# Designing a minibinder against a Rhodobacterales lipopolysaccharide-assembly protein

Target sequence: MWWFRRNILYSASLLIGLALAGCTLEPLYKSGSETADFLQNIELDVPKDRDSYVLYNRLSERLHSGQGTRYLLSITPRKSEARAGIAADGRAQRKIVTGFADYTIVQIADGKEVQSGSVKAFTGYAQSGSNVAILAASNDAYDRLMIQLADKVLDALILIQPQAKP

Starting binder, 65 residues: SREFMRYYRENPEFRREFMREYRKFMKMIREDEEQHGPDSPELLYDLSRRFFETFYFKYRARKAQ

This is the structural model for those sequences.
């Protein structure tokens, strides 16, 4: 009798805790149906450089295909390098790469801006080895940075509520 | 990409600039392999792909002005 009552109390407490945790997470996001409709109606702009090409490809992979497009998402990636891990001879041992992606969403029908914003990310690479090794490391770092920026833009879009409906 | 091949096929200036830069790129690779041994085929493929993509977008940006 004692064992049976104690186990019931533990199970009920666990179920209540899980239910409360689940409810808390739901208020942080816009309704899935409104967000899904918005995302399905986004067309990506044409990439102007390789960084935006990588960024747009990552976004395209994560966005759901839509039959119609009401919104044009334009993104301008920017990056800069800084030296890190300075050796005794003054040479940098690493580079830190900071990236920004400035995005604008417009309605295709009239060109009116619906929203804009900016996201930020960081990466780094080793500045050691042969010229080929450094080139490969920097290329990989730049792609990782663009992927992080794309993911951050998508996170921002999930929170957007459109101001006008077609 | 198919758009790259169209530019290559239809534009003599694009072909000349591409071949010039590609020869420089391949020279760098050969010099590296002479000094440090062969690079893996996967690395060379990835570097070459990135070279093609970077060149394509730089050329487009200049001609769009």

The site on this lipopolysaccharide-assembly protein has two parts. One joins loop residues Pro47, Lys48 and Asp49 to helical Arg50 and Tyr53. The other runs from loop residue Ser130 into a helix bearing nonpolar Val132, Leu135 and Ala136, then polar Asn139 and Asp140. Both chains start with an arginine at position 50, so the two need keeping apart.

All structures and outcomes here are computed predictions, untested by experiment. Each step modifies the best design so far and is compared with it.

## Binder helix 3 and the target helix

Problem: What does L47N do in binder helix 3?

Solution: Predicted binding is weaker, and the edit is dropped. Leu47 rests against target Leu135 and Ala136, while the variant has no reliable pose. A polar amide probably suits this nonpolar patch poorly.

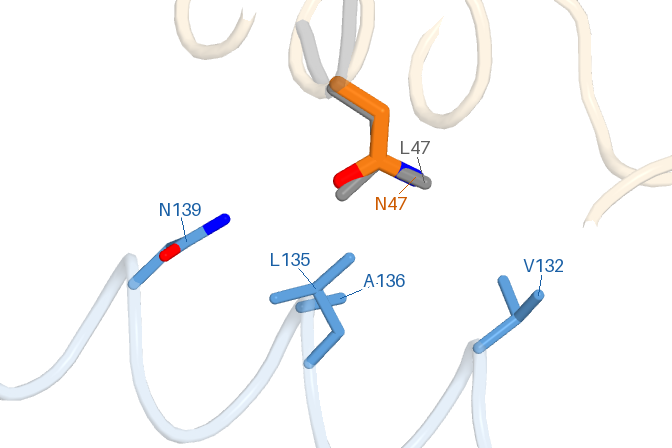
L47N overlaid on the earlier pose near target Val132, Leu135, Ala136 and Asn139, with the old side chain gray, the new orange and target residues blue. Only one of the repeated predictions is pictured each time, with dashes for its possible hydrogen bonds; the text follows the consensus of the predictions, so the two can differ.

Problem: How does the neighboring charge reversal D46R fare?

Solution: Predicted affinity increases, and D46R is carried forward. Asp46 makes no lasting contact, whereas Arg46 just reaches target Asp140. Replacing a negative charge with a positive one near that carboxylate plausibly helps, even without a salt bridge.

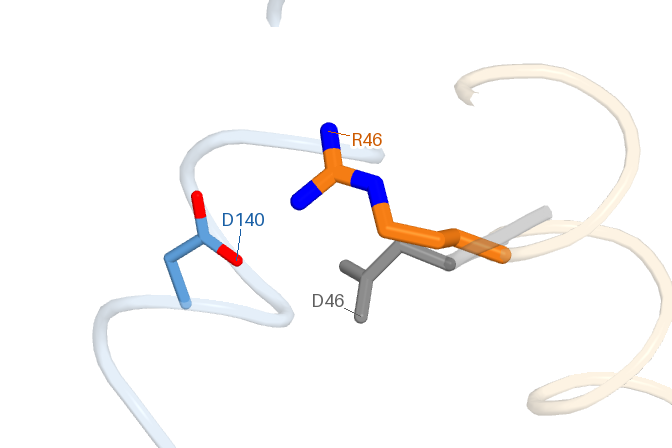
D46R beside target Asp140.

## The Ser130 loop and the surface around target Arg50

Problem: What follows from D32T in binder helix 2?

Solution: A large predicted loss follows, so Asp32 stays. It hydrogen-bonds to target Ser130 and lies against Val132. The variant cannot be placed confidently; neutral, branched threonine may be unable to reproduce the carboxylate's bonding geometry.

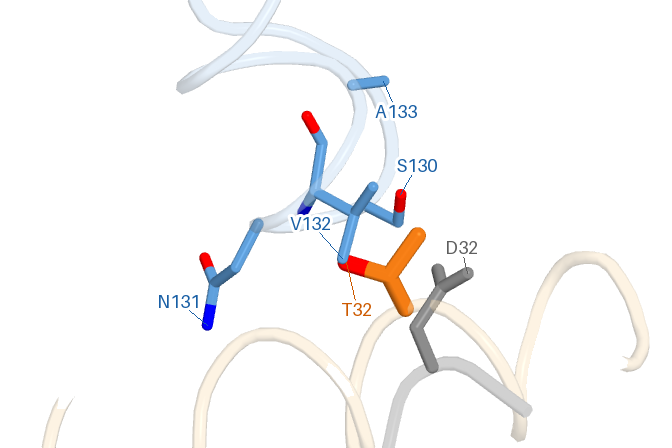
D32T overlaid on the earlier pose near target Ser130, Asn131 and Val132.

Problem: D39L/E53K alters a binder loop and helix 3. What results?

Solution: The pair is predicted to be damaging and is set aside. Leu39 touches target Val132, as Asp39 does. Glu53's salt bridge to target Arg50 disappears; in a shifted pose, Lys53 lies against target Arg50 and Tyr53, hydrogen-bonding to the latter. Charge repulsion is a likely cost, though this step cannot separate the edits.

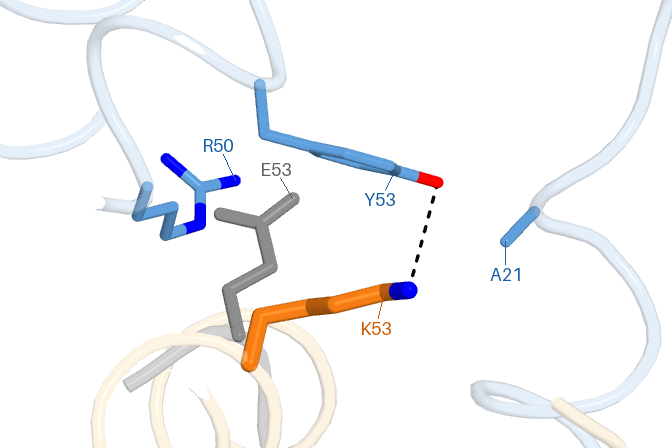
E53K near target Arg50 and Tyr53, with the old binder overlaid on the new pose.

Problem: What is the effect of R50N/F57K, both in helix 3?

Solution: Predicted affinity decreases sharply, and neither edit is kept. Binder Arg50 sits near target Arg50, a like charge, but bonds to the target's Asn139 backbone and forms a salt bridge with its Asp143. Phe57 covers target Asp49, Arg50 and Tyr53. No dependable pose emerges, and either edit could be responsible.

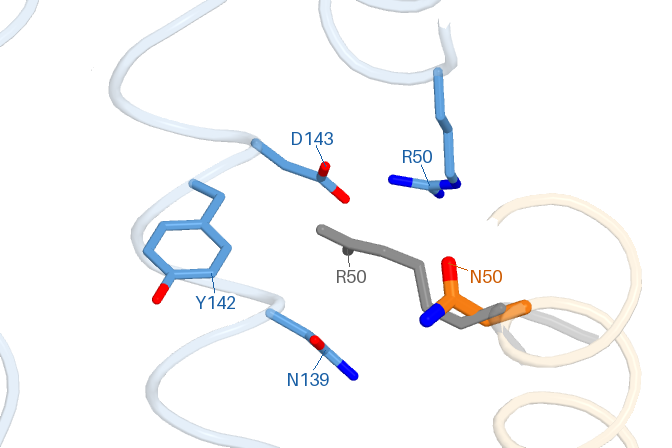
R50N overlaid on the earlier pose near target Arg50, Asn139 and Asp143.

Problem: How does the binder respond to D32Y/R46N, in helices 2 and 3?

Solution: Predicted binding is much weaker, and the pair is discarded. It removes both the carboxylate bonded to target Ser130 and the positive charge near target Asp140. The new contacts are uncertain, as is each edit's share.

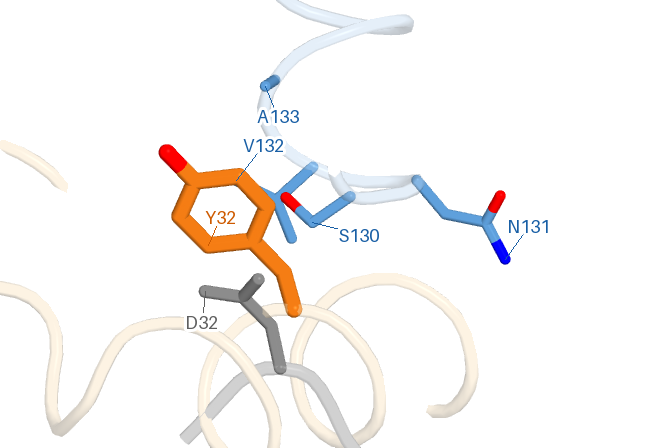
D32Y overlaid on the earlier pose near target Ser130, Asn131 and Val132.

## The edges of the interface

Problem: What does the loop edit D39L do alone?

Solution: It is predicted to be tolerated, with no clear change, so Asp39 stays. Contact with target Val132 persists, the pose shifts, and binder Arg60 gains a hydrogen bond to the target's Pro47 backbone. This points to E53K as the damaging part of D39L/E53K.

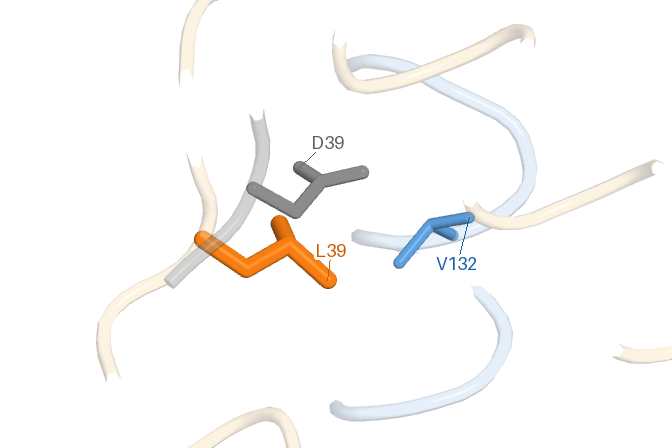
D39L beside target Val132.

Problem: What happens with F4M/R60K, in helices 1 and 3?

Solution: There is a large predicted gain, and both edits are carried forward. Phe4 has no stable contact, but Met4 settles against target Tyr53, perhaps because its flexible chain can adapt to the ring. Lys60 gives up Arg60's faint contact with target Val46 and Pro47.

Elsewhere, binder Ile29 meets target Val132, binder Phe57 reaches target Pro47, and binder Arg50 adds a hydrogen bond to target Asn139, while binder Met28 leaves target Leu135. Neither edit can be credited alone.

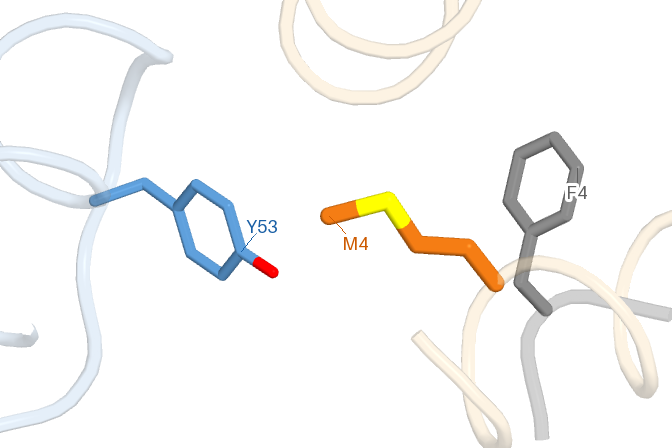
F4M beside target Tyr53, with the old binder overlaid on the new pose.

Problem: What does the added bulk of T54W do in helix 3?

Solution: Predicted affinity is about unchanged, and Thr54 stays. Both side chains only graze target Arg50. Binder Asp32 gains contact with target Asn131, while binder Arg50 loses its bond to the target's Asn139 backbone.

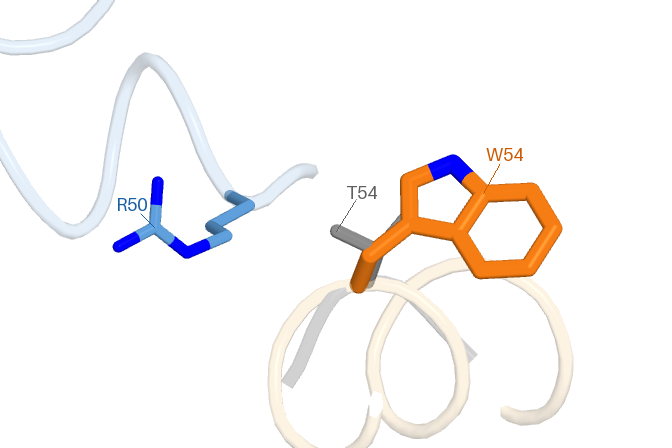
T54W beside target Arg50.

## The binding faces of helices 2 and 3

Problem: How does I29W/F57K, one edit in each helix, turn out?

Solution: It is predicted to be very damaging and is dropped. Ile29 contacts target Val132, and Phe57 spans target Pro47 through Arg50, plus Tyr53. The variant's placement is unresolved. Tryptophan may crowd the interface, and lysine may replace a broad ring poorly beside positive target residues, but neither edit is isolated.

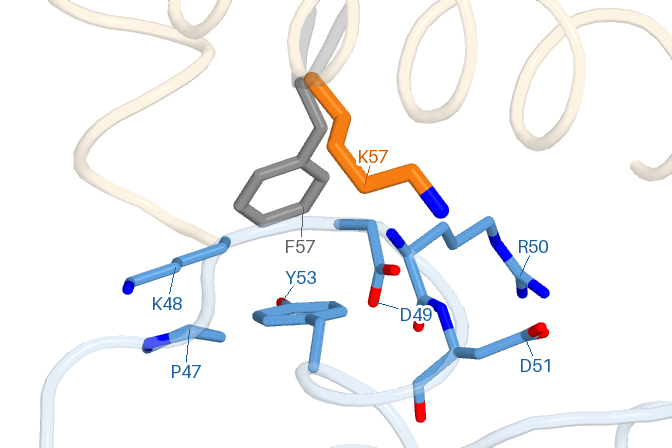
F57K overlaid on the earlier pose near target Pro47, Lys48, Asp49, Arg50 and Tyr53.

Problem: What comes of H36Y/E53Q, in the same two helices?

Solution: Predicted binding is far weaker, so both are rejected. His36 leans on target Ser130, and Glu53 pairs with target Arg50. Tyrosine adds bulk and glutamine cannot form a salt bridge; either could matter, and there is no trustworthy pose to consult.

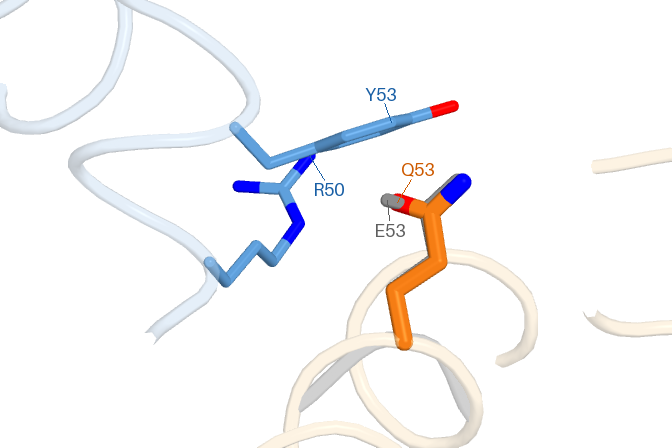
E53Q overlaid on the earlier pose near target Arg50 and Tyr53.

Problem: What does trimming a methyl group from helix 3 with T54S do?

Solution: The edit is predicted to be neutral and is not adopted. Serine, like threonine, only brushes target Arg50. With small and large replacements both tolerated, binder position 54 appears to contribute little.

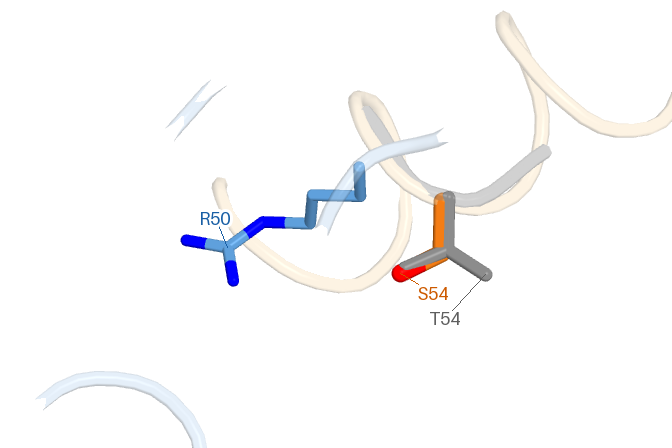
T54S beside target Arg50.

Problem: How does D32Y fare by itself?

Solution: Predicted affinity decreases greatly, and Asp32 stays. In the best design so far, it hydrogen-bonds to target Ser130 and the Asn131 backbone. Tyr32 touches target Ser130 and Val132 but makes neither bond, the pose shifts, and binder His36 loses target Ser130. Packing apparently cannot replace those bonds.

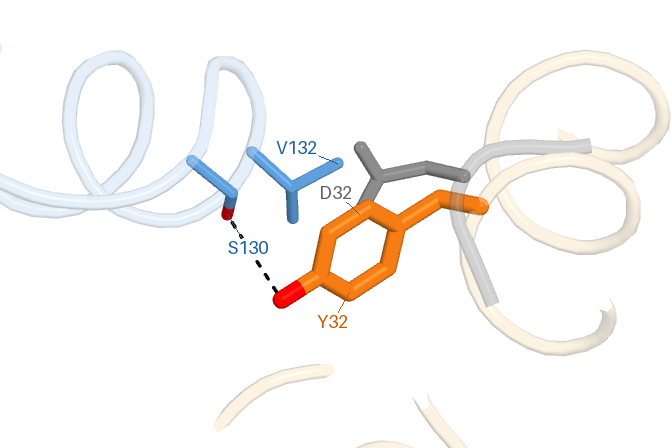
D32Y near target Ser130 and Val132, with the old binder overlaid on the new pose.

Problem: What about a flexible side chain there, with D32M?

Solution: This brings a large predicted loss and is discarded. No convincing pose is found, and methionine lacks the oxygens that engage target Ser130 and Asn131. Threonine, tyrosine and methionine together suggest that this spot prefers a compact carboxylate.

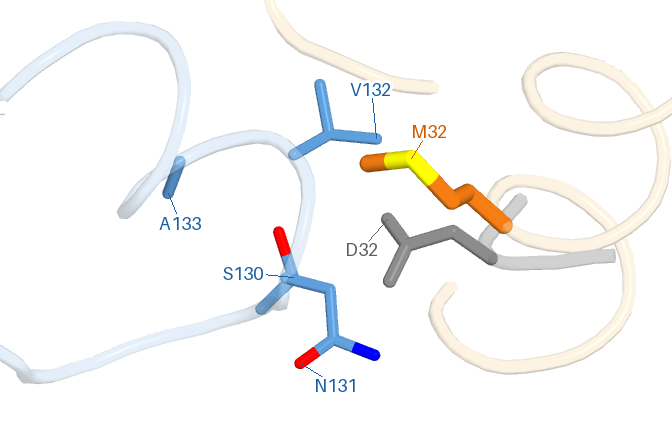
D32M overlaid on the earlier pose near target Ser130, Asn131 and Val132.

## Along the target from Val132 to Asp143

Problem: What is the result of F25Y/L43Q, in helices 2 and 3?

Solution: Predicted binding is weaker, and neither edit is retained. Tyr25 keeps Phe25's contact with target Leu135. Gln43 skims target Val132 and Ala136, as Leu43 does, plus Ala133. These similar contacts do not explain the loss, though both edits add polarity beside a nonpolar surface.

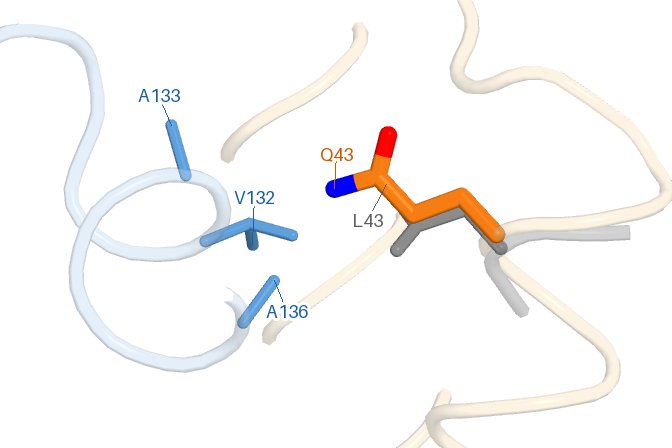
L43Q near target Val132, Ala133 and Ala136.

Problem: D39V/R50V places valines in the binder's loop and helix 3. What follows?

Solution: The pair is predicted to be advantageous and is kept. Val39, like Asp39, now scarcely meets target Val132. Val50 still rests on target Arg50 and Asn139, but gives up the hydrogen bonds to Asn139 and the salt bridge to Asp143. Binder Phe25 also loses target Leu135. Relieving repulsion between the two arginines may outweigh these losses, although neither edit is tested alone.

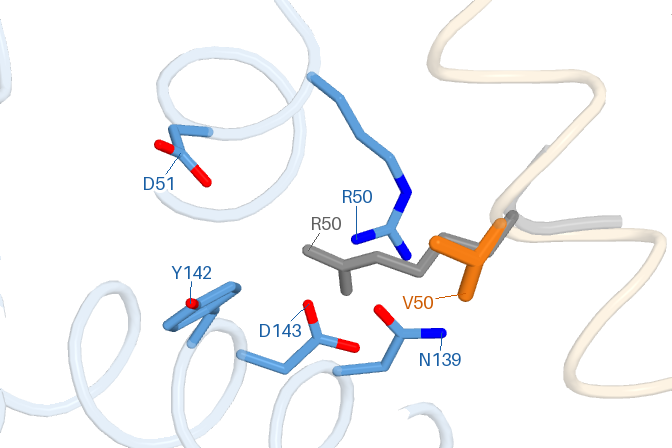
R50V near target Arg50, Asn139, Tyr142 and Asp143.

## The whole interface

The best design overall carries F4M/D39V/D46R/R50V/R60K. Its predicted binding is much stronger than the starting binder's, and its interface is modelled with confidence.

Final sequence: SREMMRYYRENPEFRREFMREYRKFMKMIREDEEQHGPVSPELLYRLSRVFFETFYFKYKARKAQ

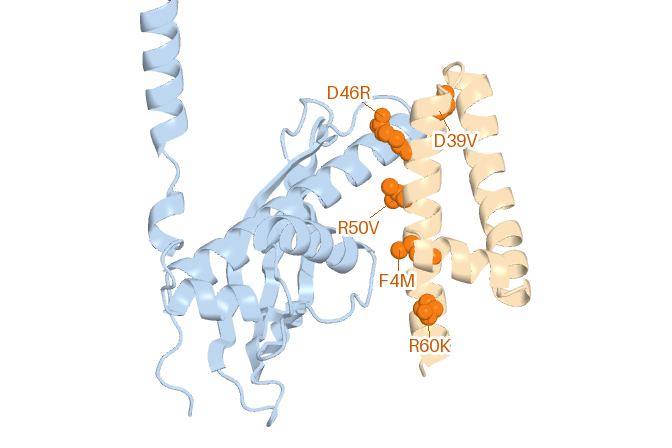
The final complex, with the target pale blue, the binder pale orange and side chains that differ from the start as orange spheres.

The predictions favor a binder with two acidic anchors: Asp32 for target Ser130 and Asn131, and, on less direct evidence, Glu53 for target Arg50. Nonpolar packing accompanies them, most clearly from binder Leu47 on target Leu135 and Ala136. Paired edits suggest keeping binder Ile29 on target Val132, His36 by target Ser130, Met4 on target Tyr53 and aromatic Phe57 across the target's Pro47 loop.

The favored design also has a positive residue at binder position 46 and a small, uncharged one at 50, while positions 39 and 54 appear permissive. The predictions argue against replacing Asp32, making position 47 polar, or putting lysine at 53 or, less certainly, 57, where it would face the target's Arg50.